Client: A loop phenylalanine stands out at this site on a DUF3846 domain-containing protein from Vagococcus. The target sequence is: MTNKSQSILFKVVNKFNVNIVETEYFNIEKSNEESLNQLYKLIGTDTIELVHIIDNLFAVIDENGKMKSNQPIMELTIHGVDYEFVGNVVLLTIENDDFADINCQFLNKLQNTTCANHLITKYTN

My starting minibinder, 67 residues long, is: RLIIQVIIDFPPDNEDPDEPRRAIYIRVRDEDDDDDVTIRRVPLPPGTTRDEALEILEPIIEEIRAQ

Computed backbone of the complex, before any changes:
């Protein structure tokens, strides 16, 4: 259980002929320019998309990921709802039109209920 | 065929060493039987690095594949 507000990165790594999802926690940068560049690096592209999850929680993904061949598709269950996202995924919040970390109360809830189901089941064509 | 899916959870920076949260989750299922799923949780010692977690994971993967 954590007392810090943080954002979550689900990163795909292939090792030992197994797809591994690494869950990493980080803090989003404070300025809009720095946070956007941070997201570009984490997702691996400068064309990112925001997908609404619940309340002010969003997933950040590659906007064009589904159009790229041979990309891993990650299954995430977030708050009991199943999603399929292509490539790396960042979970964060939007506060006053700015990127922000997930408050610690909600972050602890996510750690206990949803993150253990982030799986790679298939690939784009 | 066995499908092996691995999750490595790296908790926030200030992990309590008496209550480690880092773990490897290994989900194994039969490709032809969605209901036959096993999940193993392998707790990681405090301070375990990513490279050390991968070293722990490798022999477990080899064991599963040998079944």
């Amino acid at each position: 259980m954590t007392n810090k507000s943080q954002s979550i990165l689900f990163k795909v790594v292939n090792k030992f002929n197994v797809n591994i999802v690494e869950t990493e926690y980080f803090n989003i940068e404070k300025s809009n320019e720095e946070s956007l560049n941070q997201l570009y690096k984490l997702i691996g592209t400068d064309t990112i998309e925001l997908v609404h999850i619940i309340d002010n929680l969003f997933a950040v993904i590659d906007e064009n990921g589904k159009m790229k061949s041979n990309q891993p598709i990650m299954e995430l269950t977030i708050h009991g709802v199943d999603y399929e996202f292509v490539g790396n995924v960042v979970l964060l919040t939007i506060e006053n039109d700015d990127f922000a970390d997930i408050n610690c109360q909600f972050l602890n809830k996510l750690q206990n209920t949803t993150c253990a189901n982030h799986l790679i089941t298939k690939y784009t064509n | 065929r066995l499908i092996i899916q691995v999750i490595i959870d790296f908790p926030p920076d200030n992990e309590d060493p008496d209550e480690p949260r880092r773990a490897i989750y290994i989900r194994v299922r039969d490709e032809d039987d969605d209901d036959d799923v096993t999940i193993r949780r392998v707790p990681l010692p405090p301070g375990t690095t990513r490279d050390e977690a991968l070293e722990i994971l490798e022999p477990i993967i080899e064991e599963i594949r040998a079944q």

Consultant: That is target Phe16, which meets your helix, while your first strand pairs with target Val21 and Thr23. All structures here, and every rise or fall in binding, come from computation and have no experimental confirmation.

Client: What happens with tyrosine in place of Ile4 and serine in place of Glu58 in the binder?

Consultant: A large predicted loss. Ile4 rests on target Val18 and Glu58 on target Phe16, but the variant has no reliable pose, so neither swap can be singled out.

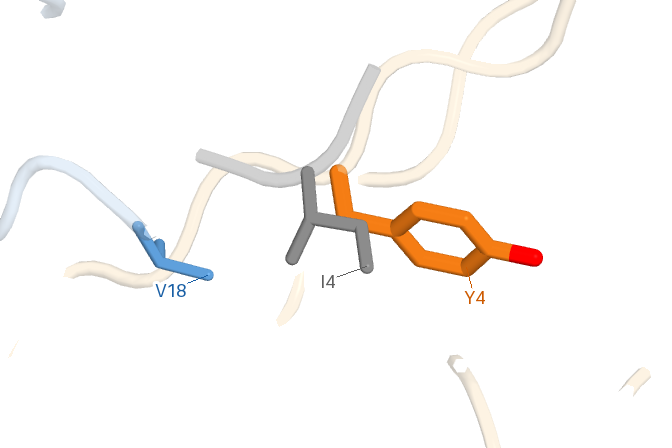
Tyrosine in place of Ile4, overlaid on the earlier pose near target Val18, with the old side chain gray, the new orange and the target blue. The close-ups each come from a single predicted structure, whose polar contacts are dashed; the text goes by what most predictions agree on, which may be fewer bonds.

Client: Leucine in place of Phe10, isoleucine in place of Arg21 and leucine in place of Arg65?

Consultant: The calculation strongly disfavors them. Phe10 pairs with target Thr23, and the arginines hydrogen-bond to the target backbone, Arg21 at Met1 and Arg65 at Phe16 and Asn17. Greasy side chains cannot make those bonds, but with the pose uncertain, so is the cause.

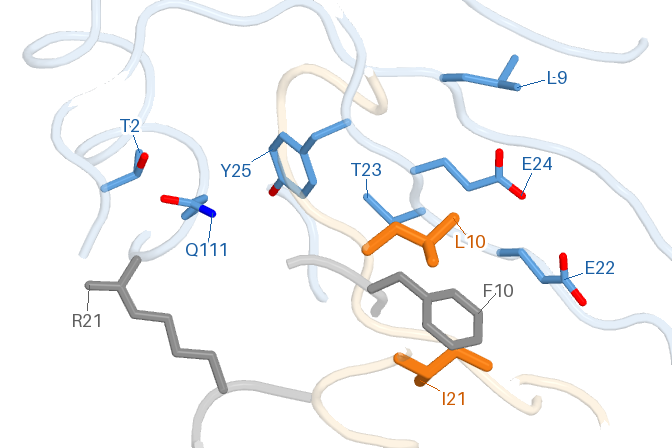
Leucine in place of Phe10 and isoleucine in place of Arg21, overlaid near target Thr23 and Tyr25.

Client: Alanine in place of Asp9 and asparagine in place of Leu54?

Consultant: Predicted affinity is far lower. Asp9 only grazes target Thr23, and alanine has no lasting contact. Asparagine still meets target Lys15 and Phe16 but probably suits that ring less than leucine does. Binder Val6 also loses target Val18, and Phe10 its backbone pairing.

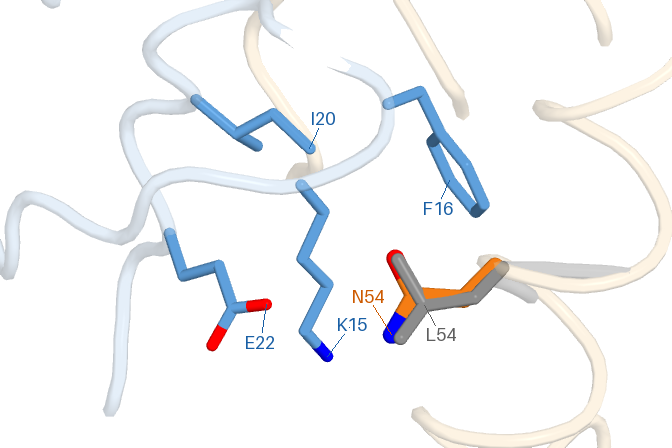
Asparagine in place of Leu54, beside target Lys15 and Phe16.

Client: Lysine in place of Arg21 and lysine in place of Leu57?

Consultant: This variant heavily underperforms in silico, and its placement is unclear. Arg21 touches target Met1, while Leu57 covers target Phe16 and Ile20, where burying a charge would plausibly be costly.

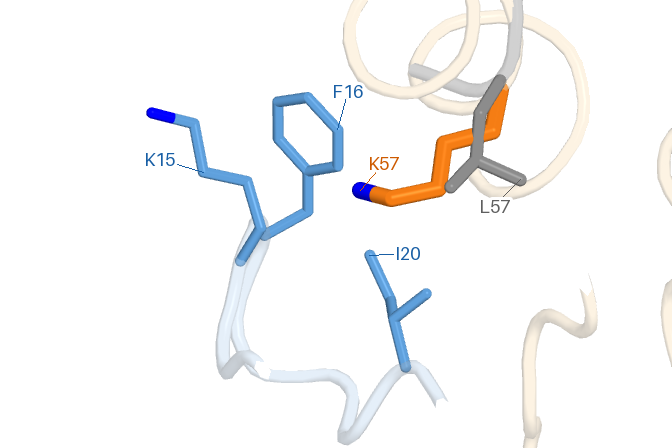
Lysine in place of Leu57, overlaid near target Phe16 and Ile20.

Client: Phenylalanine in place of Pro11 and alanine in place of Pro12?

Consultant: They are predicted to weaken binding sharply. Pro11 skims target Tyr25, and Pro12 lies against target Thr2 and Tyr25. Removing both rings may loosen the loop, though no dependable pose shows it.

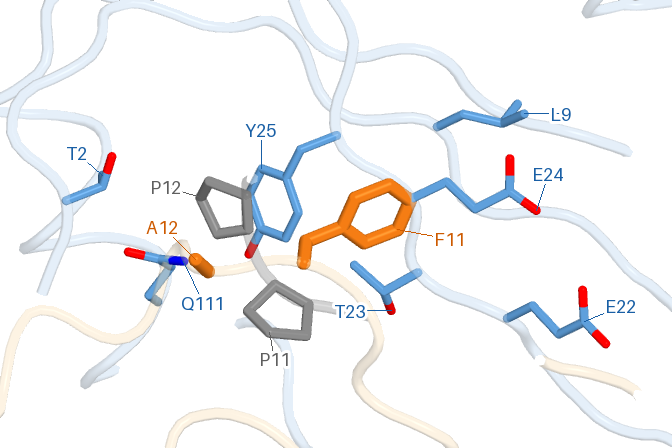
Phenylalanine in place of Pro11 and alanine in place of Pro12, overlaid near target Thr2 and Tyr25.

Client: Threonine in place of Val6 and phenylalanine in place of Arg21?

Consultant: A steep predicted loss, with no convincing pose. Arg21's hydrogen bond to target Met1 is impossible for phenylalanine. Val6 nestles against target Val18 and Ile20, and threonine, though similarly shaped, would bring a hydroxyl to that oily surface.

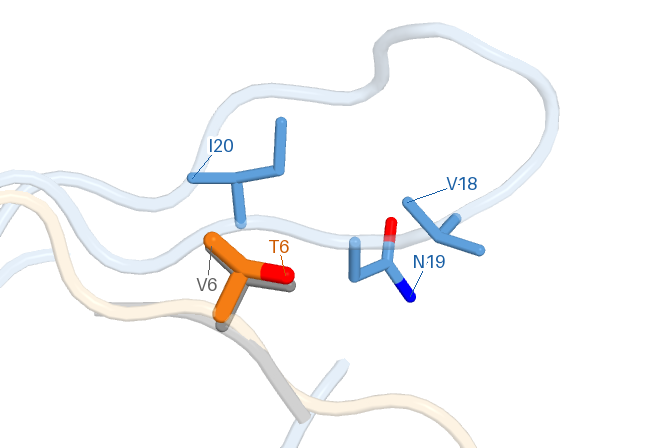
Threonine in place of Val6, near target Val18 and Ile20.

Client: Threonine in place of Ile7 and glutamine in place of Arg21?

Consultant: The calculation favors this variant, which becomes the running best. Threonine trades isoleucine's packing on target Ala116 and Leu119 for a hydrogen bond to the backbone of target His118. Glutamine lets go of target Met1, so that contact seems dispensable. Binder Pro12 gains target Gln111, and Asp13 bonds to target Thr2. Either swap could be responsible.

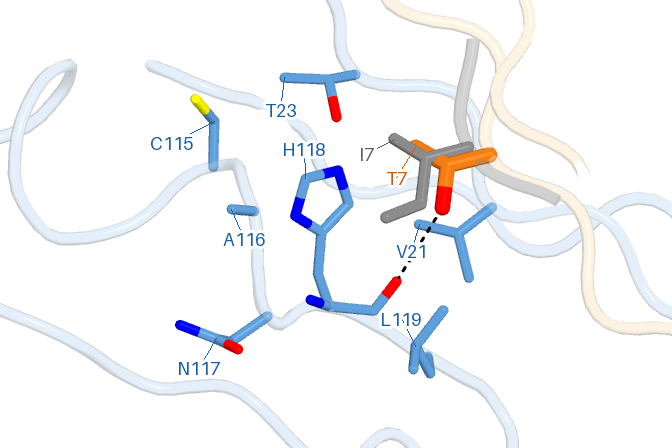
Threonine in place of Ile7, beside target Ala116, His118 and Leu119.

Client: Glutamine in place of Pro12 and serine in place of Arg65?

Consultant: Predicted affinity falls far below the running best. Glutamine keeps target Tyr25 and finds Phe26, but drops Thr2 and Gln111. Serine loses arginine's bonds to the target backbone, and binder Asp13 releases target Thr2. Proline's rigidity may help position this loop.

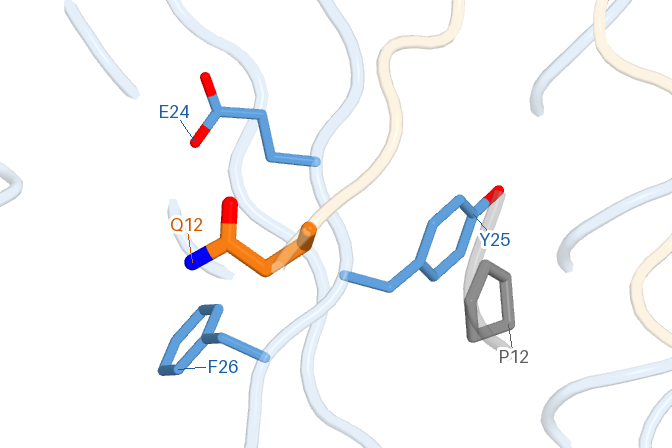
Glutamine in place of Pro12, overlaid near target Tyr25 and Phe26.

Client: Glutamine in place of Asp9 and tyrosine in place of Asn14?

Consultant: The pair underperforms in silico. Position 9 still only brushes target Thr23. Tyrosine rests on target Met1, which asparagine hardly reaches, and hydrogen-bonds to target Gln111. These added contacts leave the result unexplained.

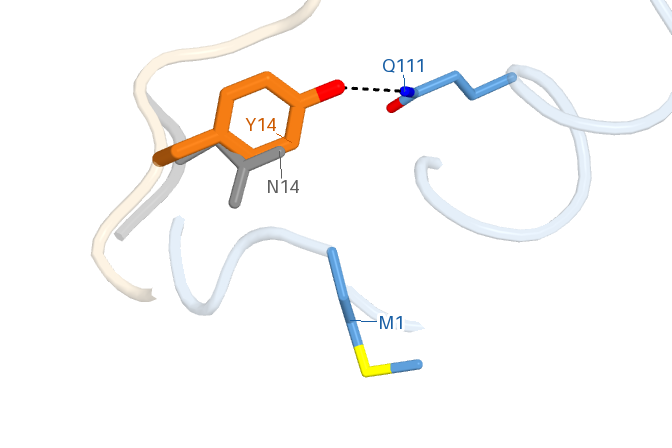
Tyrosine in place of Asn14, with target Met1 and Gln111.

Client: Leucine in place of Thr7, alanine in place of Arg50 and asparagine in place of Leu57?

Consultant: Binding is predicted to weaken greatly, and no pose is trustworthy. Three contacts are at stake: Thr7's hydrogen bond to target His118, Arg50's salt bridge to target Glu22, and Leu57's nonpolar cover over target Phe16 and Ile20.

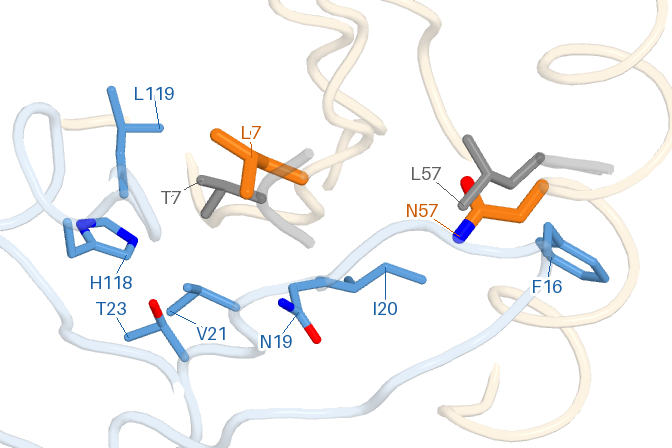
Leucine in place of Thr7 and asparagine in place of Leu57, overlaid near target His118, Phe16 and Ile20.

Client: Leucine in place of Ile8 and histidine in place of Arg65?

Consultant: Predicted affinity is lower. Leucine keeps the strand pairing and target Ile20, and reaches target Glu22, which binder Arg50 stops leaning on. Histidine loses arginine's backbone bonds. Isoleucine's branching generally suits strands better, which may matter here.

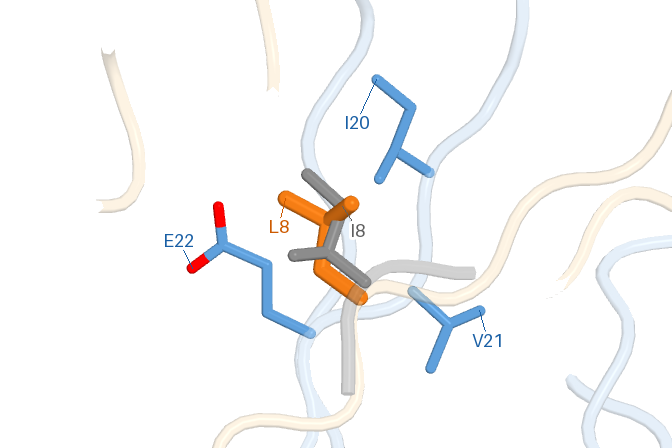
Leucine in place of Ile8, beside target Ile20, Val21 and Glu22.

Client: Leucine in place of Pro11 and isoleucine in place of Glu58?

Consultant: They are strongly disfavored by the calculation. Position 58 stays on target Phe16. Leucine spreads over target Thr23, Glu24, Tyr25 and Gln111, far beyond proline's reach, but apparently at its neighbours' expense: binder Pro12 and Asp13 both lose target Thr2.

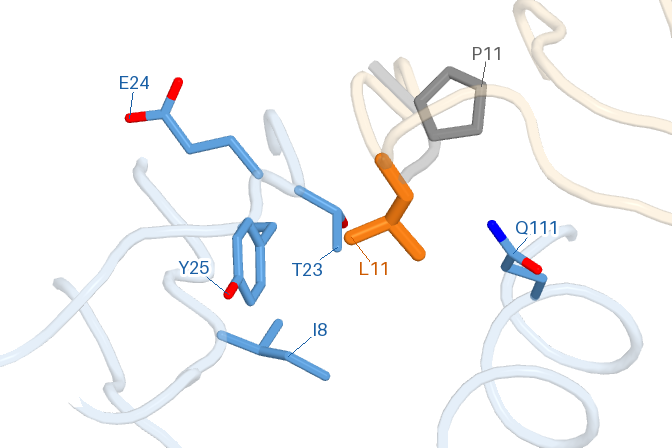
Leucine in place of Pro11, with target Thr23, Glu24, Tyr25 and Gln111.

Client: Glutamate in place of Ile4, alanine in place of Gln5 and leucine in place of Ile8?

Consultant: A predicted loss. Position 4 moves from the fringe of target Val18 to target Leu119, which position 5 still touches. Leucine again adds target Glu22, while the binder loop loses target Thr2 and Gln111. Both variants with Leu8 fall short, though neither isolates it.

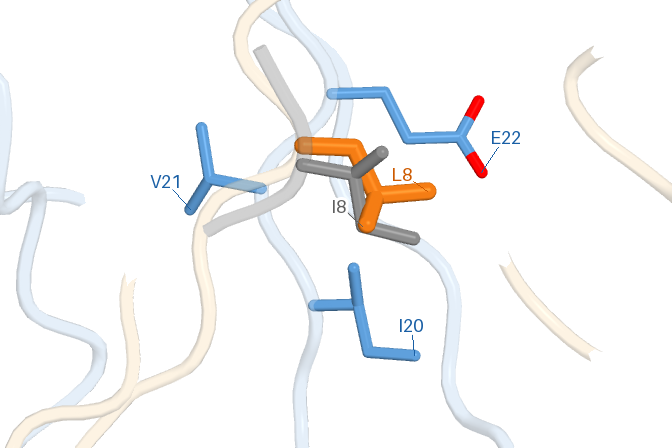
Leucine in place of Ile8, near target Ile20 and Glu22.

Client: Valine in place of Thr7, serine in place of Asn14 and asparagine in place of Arg65?

Consultant: Predicted affinity is essentially unchanged, so the running best stands. Valine touches target His118 without threonine's hydrogen bond, serine leaves the edge of target Met1, and asparagine drops Arg65's bonds. Those bonds seem nonessential, although new contacts from binder Phe10 and Pro11 may compensate.

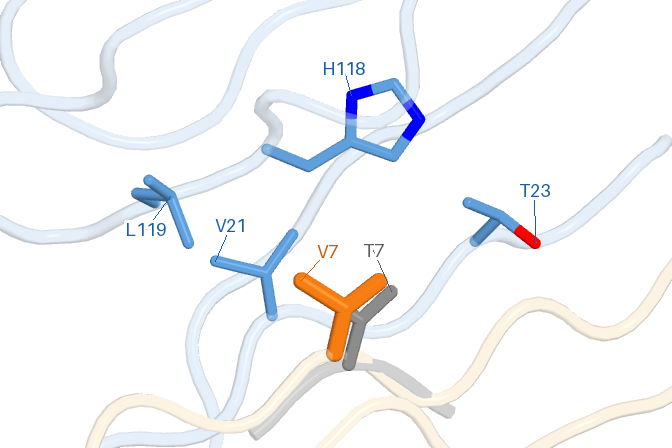
Valine in place of Thr7, beside target His118 and Leu119.

Client: Leucine in place of Pro11 and tyrosine in place of Glu58?

Consultant: This variant underperforms in silico. Here leucine, like proline, scarcely meets target Tyr25. Tyrosine lies on target Phe16 as glutamate does, and binder Arg27 loses target Leu119. Pairing aromatic rings brings no evident reward, though Leu11 could mask one.

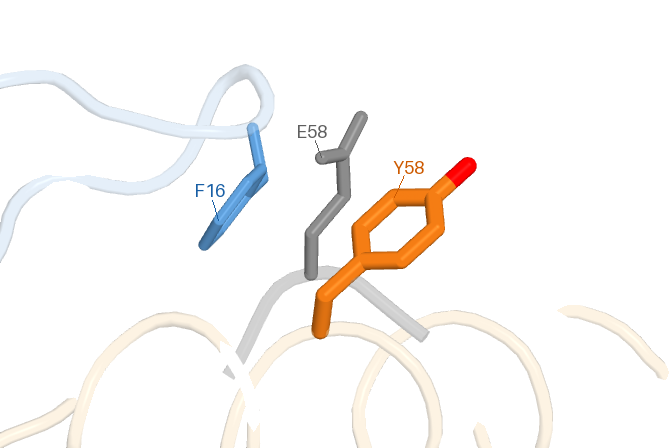
Tyrosine in place of Glu58, against target Phe16.

Client: Asparagine in place of Gln5 and serine in place of Arg50?

Consultant: A predicted gain, and the new running best. Asparagine keeps target Leu119. Serine replaces the salt bridge to target Glu22 with a hydrogen bond and removes a positive charge near target Lys11, perhaps easing repulsion. Binder Ile8 gains target Glu22, and Leu54 gains target Val13.

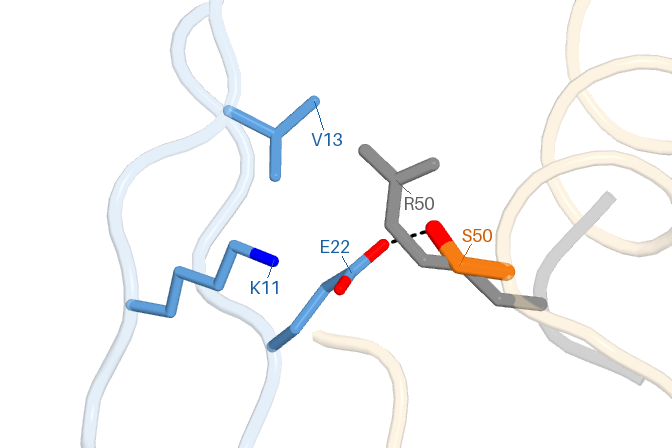
Serine in place of Arg50, with target Lys11, Val13 and Glu22.

Client: Valine in place of Thr7, glycine in place of Pro11 and arginine in place of Ser50?

Consultant: The variant outperforms the running best in silico and replaces it. Thr7 by now only grazes target Val21 and His118, whereas valine settles on target Ala116. Arginine restores the salt bridge to target Glu22. Glycine makes little contact, but its flexibility may let binder Asp13 reach target Lys4 and Gln6. The credit cannot be divided.

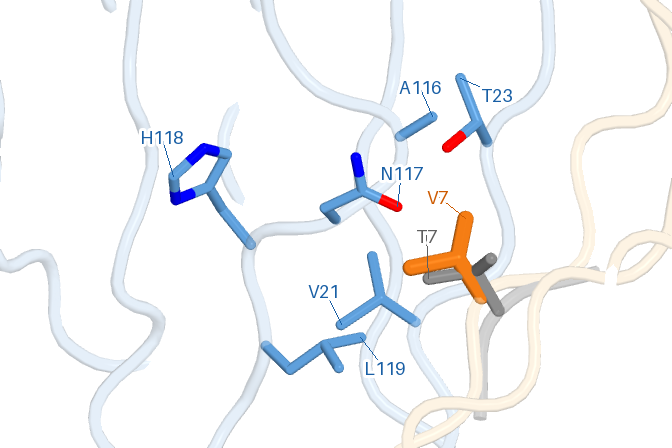
Valine in place of Thr7, near target Ala116 and His118.

Client: Which design is best overall?

Consultant: That last one, with predicted affinity far above the start and a confidently modelled interface. It carries Asn5, Val7, Gly11 and Gln21, with Arg50 restored: RLIINVVIDFGPDNEDPDEPQRAIYIRVRDEDDDDDVTIRRVPLPPGTTRDEALEILEPIIEEIRAQ

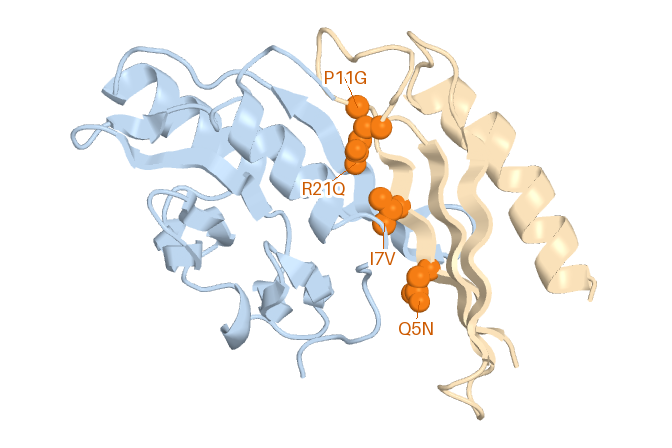
The final complex, target pale blue and binder pale orange, with side chains that differ from the start as orange spheres.

Client: So what does this target want?

Consultant: The predictions favor a strand paired with target Val21 and Thr23, with branched, nonpolar Val6 and Ile8 over target Val18 and Ile20. They favor leucines at binder positions 54 and 57 against target Phe16, and valine or threonine at 7. Target Glu22 suits a polar partner at 50, either arginine or serine. In the binder loop, they favor Pro12 on target Tyr25, with glycine or proline at 11.

Most swaps come in groups, so the cautions are inferences: avoid polar side chains at binder positions 6, 54 and 57, bulk at 11, and extra contacts that displace the loop.